# Fitting a helical minibinder to a TIGR03067 domain

A surface built largely from strands and loops poses an awkward chemical problem. Nonpolar side chains lie among charged ones and exposed backbone groups, so a binder must cover the former without stripping water from polar groups it cannot satisfy. The target here was a TIGR03067 domain-containing protein from Roseimicrobium, and the binder was a 72-residue helical miniprotein.

Target sequence: MLRVLTFMVVATFLGMSQMSFAAPPSGDLTLMEGTWKVKYGEKGNKPLTTDQLRAMSIRITGPLFAILINGKVETAGLLRLDSSKEPKQLRMESPDGQKAALGIYKFETSELRFCWDNSPGKRPATFSGVNEKGSLIYLRLVKATP

Starting binder: MPEARRANQELLELIVEKTGEAEREALRERLRALLREEGLSEEERAAIRRVQRIFERYVRRTPDGKPDPILQ

A model of the two together, with the target as the first chain:
């Protein structure tokens, strides 16, 4: 048991050194392409209601994103990612570049998890839609069937 | 995937509709800046260029709001 763990640590360390040589992967936007429904979410320090979950979707096309409510675009802009950070980082920019919301994301099994702060300033450190200001949004997204 | 391409065009149309001309110009420059970044995959570059081509169709609209005939 202990010797196996020692070998795994050495191999992991060498593998990590070689991985840092590669150019940053940017294929996460490709994986995000399409329409996403909300399986669970938190906004304003509360879970989203069943009606809110049903009404909301996110559409991602290349670097463009839109948040739709009942089929109408409520918010749209540019999505920027940094997959070299932990948690992986996202930025939602307004179309004119004047405003940005900072967040984090991860892929987990068949879900895409987003968490961002609608107020200026700080990037969330954890996947939670609860903070003192009520400014966080947390979504668990699943790909919509075509 | 023709239906996906049409849906992408419709999404971009809705975004352009919600923005003013200054915001649309800023978006155009932002897309150019993204293409100048190092480290993008060829798939990502292609996706950004696809969005650029569709977006330029809207910027070239005539003053009466009709699409540029070349883009139709």
């Amino acid at each position: 048991m202990l010797r196996v763990l020692t070998f795994m640590v050495v191999a992991t360390f060498l593998g990590m050194s070689q991985m840092s040589f590669a150019a940053p992967p940017s294929g996460d936007l490709t994986l995000m392409e399409g329409t996403w429904k909300v399986k669970y979410g938190e906004k304003g320090n509360k879970p989203l209601t069943t009606d809110q979950l049903r009404a909301m979707s996110i559409r991602i096309t290349g670097p463009l994103f839109a948040i739709l409510i009942n089929g109408k675009v409520e918010t749209a802009g540019l999505l920027r990612l940094d997959s070299s950070k932990e948690p992986k980082q996202l930025r939602m920019e307004s179309p004119d570049g004047q405003k940005a919301a900072l967040g984090i994301y991860k892929f987990e099994t068949s879900e895409l998890r987003f968490c961002w702060d609608n107020s200026p300033g700080k990037r969330p450190a954890t996947f939670s839609g609860v903070n003192e200001k009520g400014s966080l949004i947390y979504l668990r997204l699943v790909k919509a069937t075509p | 995937m023709p239906e996906a391409r049409r849906a992408n065009q419709e999404l971009l149309e809705l975004i352009v509709e919600k923005t003013g001309e200054a915001e649309r110009e800023a978006l155009r420059e932002r897309l150019r800046a993204l293409l100048r970044e190092e480290g993008l995959s060829e798939e990502e570059r292609a996706a950004i260029r696809r969005v650029q081509r569709i977006f330029e169709r809207y910027v070239r609209r005539t003053p009466d709001g009709k699409p540029d005939p070349i883009l139709q």

Every complex described was modeled, and every outcome is a prediction rather than a measurement.

Each candidate carried substitutions in the best binder so far, the incumbent, and replaced it only by scoring above it. Residues belong to the binder unless assigned to the target. The starting design had no reliably predicted placement on the target.

## The second helix, its following loop and the amino terminus

The first candidate, p.Leu34Gln + p.Glu37Arg, scored below the starting design. It made one position in the second helix polar and reversed the charge of another. Neither design docked convincingly, so no contacts could explain the difference.

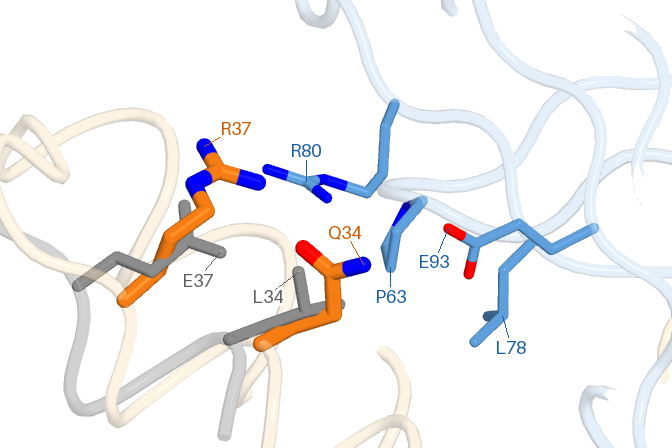
The p.Leu34Gln + p.Glu37Arg sites near target Pro63, Leu78, Arg80 and Glu93, with old side chains gray, new ones orange and target residues blue. Throughout, dashed lines are the polar contacts of just the one model drawn; the discussion ignores those that don't recur across predictions.

With p.Gly39Ala, the design scored about level with the incumbent. Adding a methyl group to this loop left the placement unresolved, and glycine stayed.

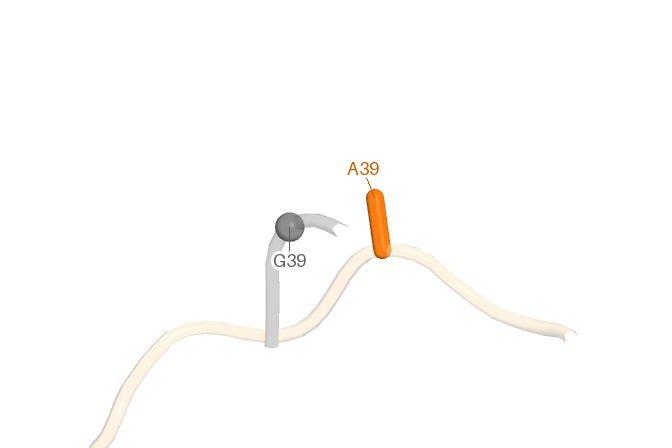
The p.Gly39Ala site, with no target residue close enough to be drawn.

The pair p.Ala4Arg + p.Leu34Ile scored above the starting design and became the incumbent. A defined complex emerged, in which Arg4 on the first helix formed a salt bridge with target Glu33 and Ile34 rested against target Arg80. Arginine has a hydrocarbon stem that can accommodate a nonpolar neighbor, so either substitution could have helped.

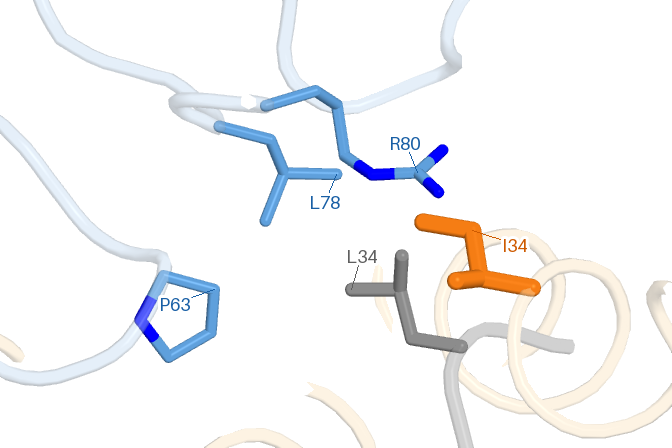
The p.Leu34Ile site with target Pro63, Leu78 and Arg80.

Next, p.Arg4Asn scored much the same as the incumbent and was not kept. The shorter, neutral asparagine lost the salt bridge to target Glu33 and found no lasting replacement. That bridge therefore seemed dispensable, which pointed indirectly to Ile34 as the source of the preceding gain.

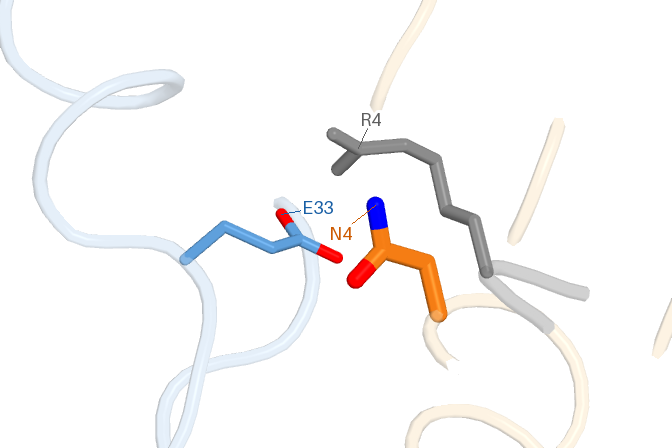
The p.Arg4Asn site beside target Glu33.

## The helical faces and their polar rim

The candidate p.Leu14Met + p.Leu31Arg scored far below the incumbent. Leu14 had lain against target Val73, and Leu31 had grazed target Leu78, but now no dependable complex formed. A charge beside that nonpolar target residue may have been costly, although the more flexible methionine could also have contributed.

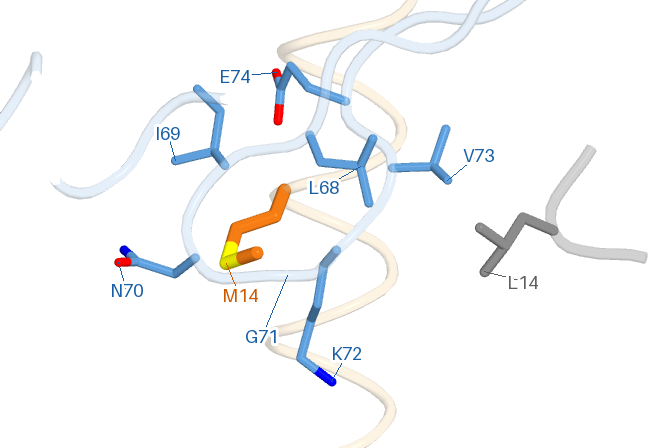
The p.Leu14Met variant laid onto the earlier pose, near target Gly71, Lys72, Val73 and Glu74.

For p.Glu23Asp + p.Glu44Lys, the result was also far below the incumbent, with the placement lost. Glu23 had only brushed target Pro95, whereas Glu44 on the third helix had formed a salt bridge with target Arg80. Lysine would turn that attraction into repulsion, a plausible cause that the pair did not isolate.

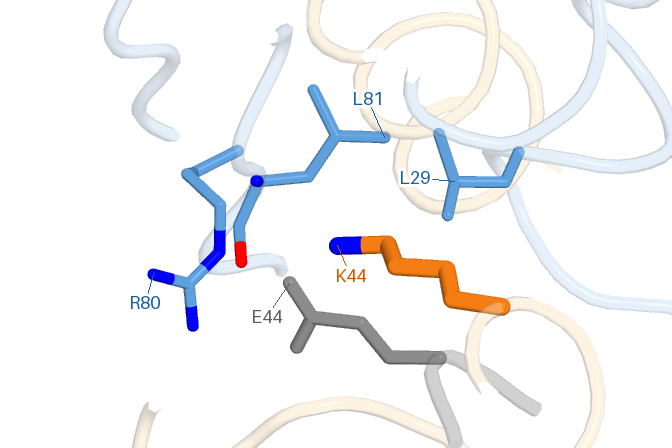
The p.Glu44Lys variant laid onto the earlier pose, near target Leu29, Arg80 and Leu81.

Combining p.Lys18Ser + p.Leu27Phe + p.Arg30Val + p.Val51Ala gave a candidate that scored far below the incumbent. Lys18 had touched target Val73, Leu27 had covered target Leu78 and Pro95, and Val51 had met target Pro63 and Leu64. Arg30 had paired with target Glu93. Shortening several of these side chains while enlarging another probably spoiled the fit, and the model no longer settled on an arrangement.

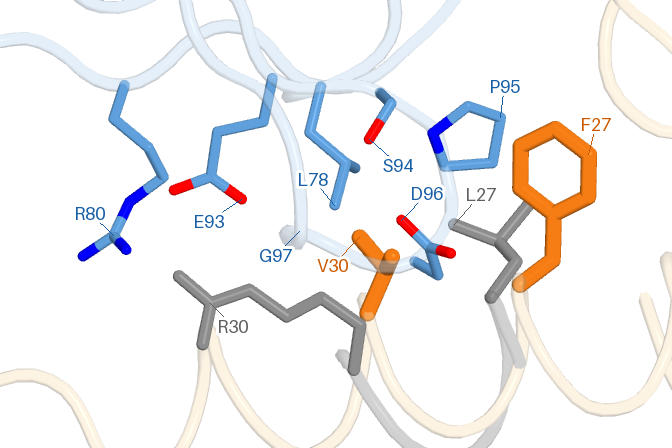
The p.Arg30Val and p.Leu27Phe sites laid onto the earlier pose, near target Leu78, Glu93 and Pro95.

The substitutions p.Leu31Phe + p.Glu43Trp scored below the incumbent and left the docking uncertain. Glu43 had hydrogen-bonded to the backbone of target Gly27, Leu29 and Thr30. Tryptophan cannot accept hydrogen bonds as a carboxylate does, and phenylalanine may have been too bulky where Leu31 approached target Leu78.

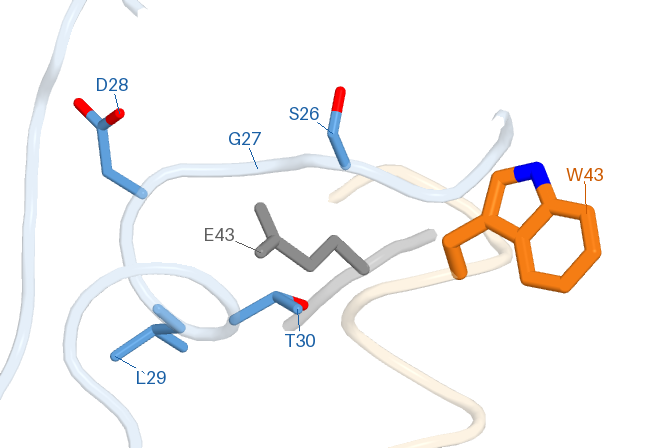
The p.Glu43Trp variant laid onto the earlier pose, beside target Gly27, Asp28, Leu29 and Thr30.

## The central strands and their flanks

The candidate p.Asn8Gln + p.Leu11Phe + p.Ile15Val + p.Ile48Ala scored roughly even with the incumbent and was set aside. Gln8 added a hydrogen bond to target Glu33, and Phe11 reached target Ala66 while leaving target Ile60. The smaller Val15 still met target Leu64 and Ala76, and Ala48 still met target Pro63. Elsewhere, Glu10 lost its salt bridge to target Arg59. Gains and losses may have canceled.

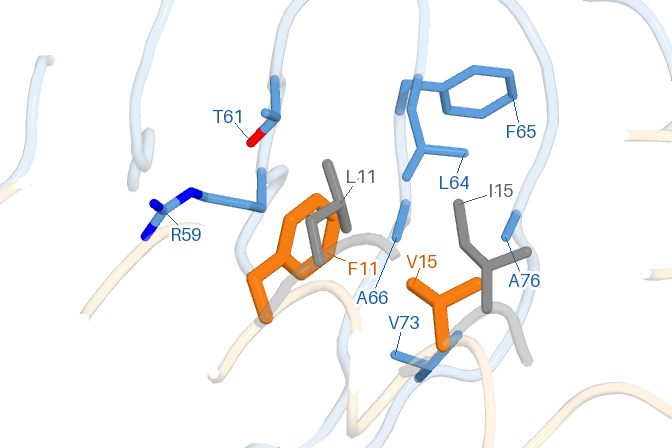
The p.Leu11Phe and p.Ile15Val sites with target Arg59, Thr61, Leu64, Ala66 and Ala76.

Little changed with p.Arg30Gln + p.Glu44Tyr, which scored alongside the incumbent without displacing it. Gln30 exchanged the salt bridge to target Glu93 for a hydrogen bond and removed a positive charge near target Arg80. Tyr44 gave up its predecessor's ionic link to that arginine, but lay against it and target Leu29 and Pro63, and hydrogen-bonded to the backbone of target Leu79. Neutral residues thus appeared tolerable when they supplied alternative interactions.

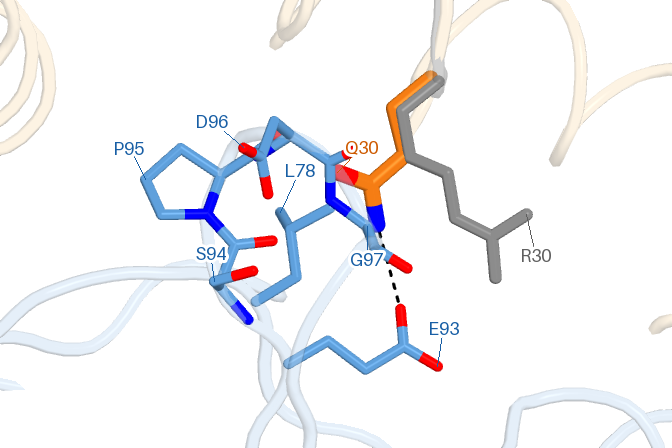
The p.Arg30Gln site, with the old binder laid onto the new pose, near target Leu78, Glu93 and Gly97.

Below the incumbent came p.Ala7Gln + p.Ile15Leu + p.Glu23Arg + p.Ile34Leu, which lacked a credible placement. Ala7 had sat at the edge of target Arg59 and Thr61, Ile15 on target Leu64 and Ala76, and Glu23 near target Pro95. Reverting Ile34, the neighbor of target Arg80, fitted the idea that its branching mattered, but the accompanying substitutions prevented a firm conclusion.

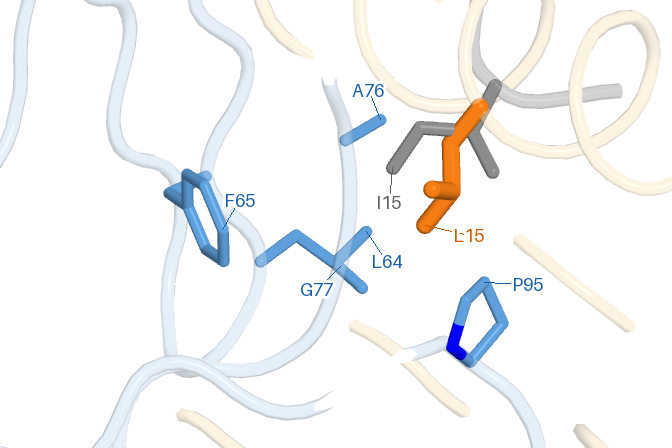
The p.Ile15Leu site with target Leu64, Ala76 and Pro95.

The set p.Arg4Glu + p.Leu11Asn + p.Leu12His + p.Leu27Phe scored far below the incumbent, and no stable placement was predicted. Leu11 and Leu12 had both covered target Leu64, a job poorly suited to polar replacements. Glu4 put a like charge where arginine had paired with target Glu33. Phe27, replacing the leucine on target Leu78 and Pro95, again accompanied a large decline, though it was never tested alone.

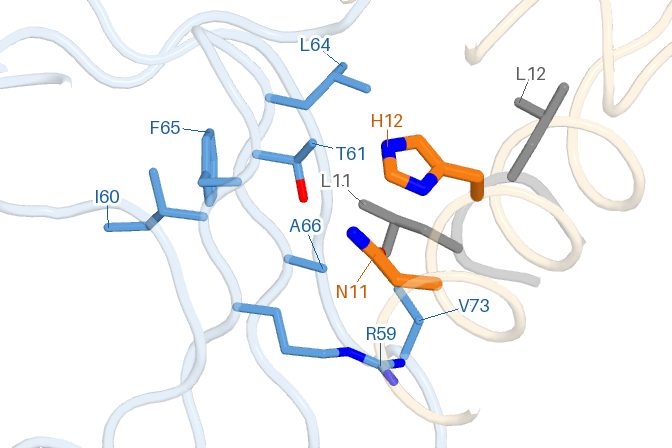
The p.Leu11Asn and p.Leu12His sites with target Arg59, Thr61, Leu64 and Ala66.

On its own, p.Leu11Phe scored above the incumbent and was carried forward. Like leucine, the ring lay across target Arg59, Thr61 and Leu64, and its broader face probably covered them more effectively. Leu31 now settled against target Leu78 and Arg50 paired with target Glu33, although Leu12 and Ile15 lost some packing. The substitutions that accompanied Phe11 earlier had apparently masked its benefit.

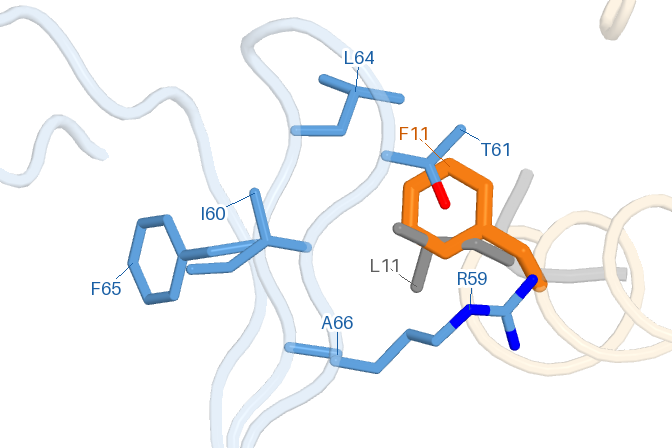
The p.Leu11Phe site with target Arg59, Ile60, Thr61, Leu64, Phe65 and Ala66.

## Around the target's proline-containing loops

Introducing p.Val51Tyr produced a candidate that scored below the incumbent. Tyrosine met target Pro63 and Leu64 just as valine had, so the contacts did not explain the decline. The larger ring may have been harder to accommodate.

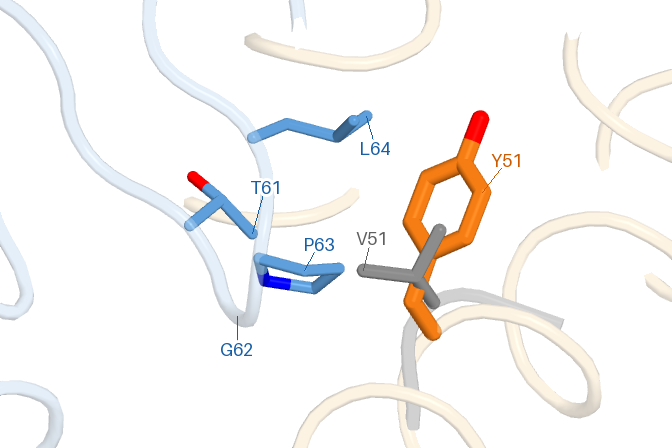
The p.Val51Tyr site with target Thr61, Gly62, Pro63 and Leu64.

The combination p.Thr19Tyr + p.Arg30Gln + p.Glu38Asp + p.Gly39Pro scored far above the incumbent and replaced it. Positions 19, 38 and 39 had made no persistent target contacts. Tyr19 now lay against target Ala76 and Pro95 and hydrogen-bonded to the Ala76 backbone, using both its nonpolar and polar character. Gln30 stayed on target Leu78 but traded the salt bridge with target Glu93 for a hydrogen bond to the backbone of target Ser94.

In the loop, Asp38 formed a salt bridge with target Arg80, while Pro39 skimmed target Ala23, Pro24 and Pro25 and may have stiffened the turn. The whole binder shifted, bringing Leu31 and Ile34 onto target Pro63, and Ile34 onto target Leu78. No single substitution could be credited.

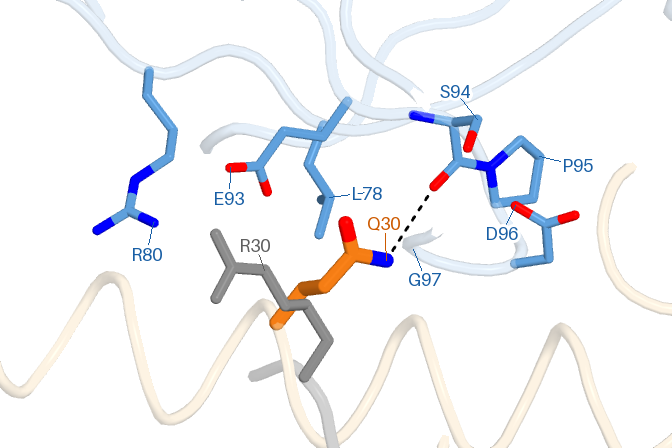
The p.Arg30Gln site with target Leu78, Arg80, Glu93, Ser94 and Pro95.

With p.Glu23Ile + p.Gln52Ile, the candidate scored above the incumbent and was retained. Ile23 lay against target Pro95 and Asp96, as glutamate had, but offered the proline a nonpolar surface and removed a negative charge beside the aspartate. Ile15 also regained its hold on target Leu64 and Ala76. Position 52 had no steady target contact before or after, making Ile23 the likelier contributor, though this remained an inference.

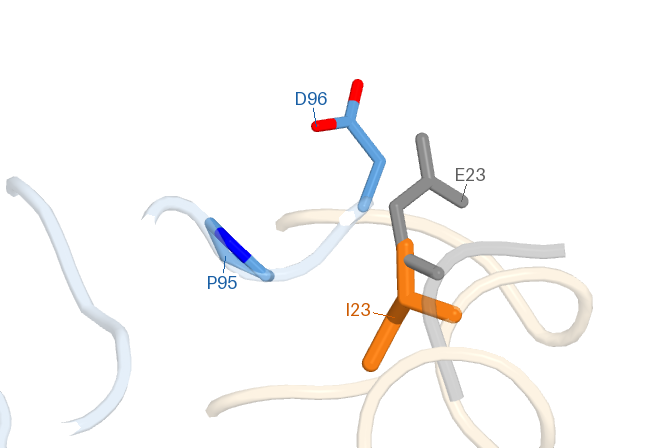
The p.Glu23Ile site beside target Pro95 and Asp96.

## The interface as a whole

This last incumbent was the best design overall. It scored far above the start and had a confidently predicted interface.

Final binder: MPERRRANQEFLELIVEKYGEAIREALREQLRAILREDPLSEEERAAIRRVIRIFERYVRRTPDGKPDPILQ

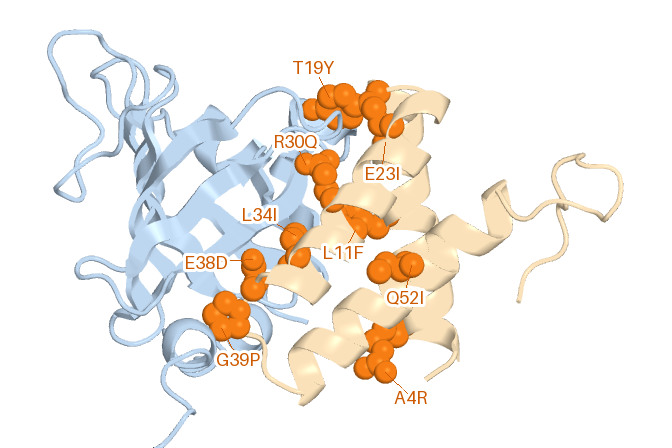
The final complex, with the target pale blue, the binder pale orange and side chains that differ from the start as orange spheres.

The predictions favored a largely nonpolar center. Phe11, the only substitution shown to help on its own, spanned target Arg59, Thr61, Leu64, Phe65 and Ala66. Ile15 covered target Leu64 and Ala76, while Leu27, Leu31 and Ile34 gathered around target Leu78. Leu31, Ile34 and Ile48 met target Pro63, and Tyr19, Ile23 and Leu27 met target Pro95.

Around that center, the models favored matched polar groups. Tyr19 hydrogen-bonded to target Thr75 and the Ala76 backbone, and Gln30 to the backbone of target Ser94 and Pro95. Acidic Glu37 and Asp38 paired with target Arg80, while Glu44 now engaged the backbone of target Asp28, Leu29 and Thr30.

The predictions disfavored tyrosine at position 51. Less certainly, because these changes came in groups, they argued against polar residues at 11 and 12, positive charge at 31, 37 or 44, and bulky aromatics at 27, 31 or 43. Overall, they favored an aromatic ring at 11 and compact aliphatic side chains over target Leu78, with hydrogen-bonding and acidic groups at the rim.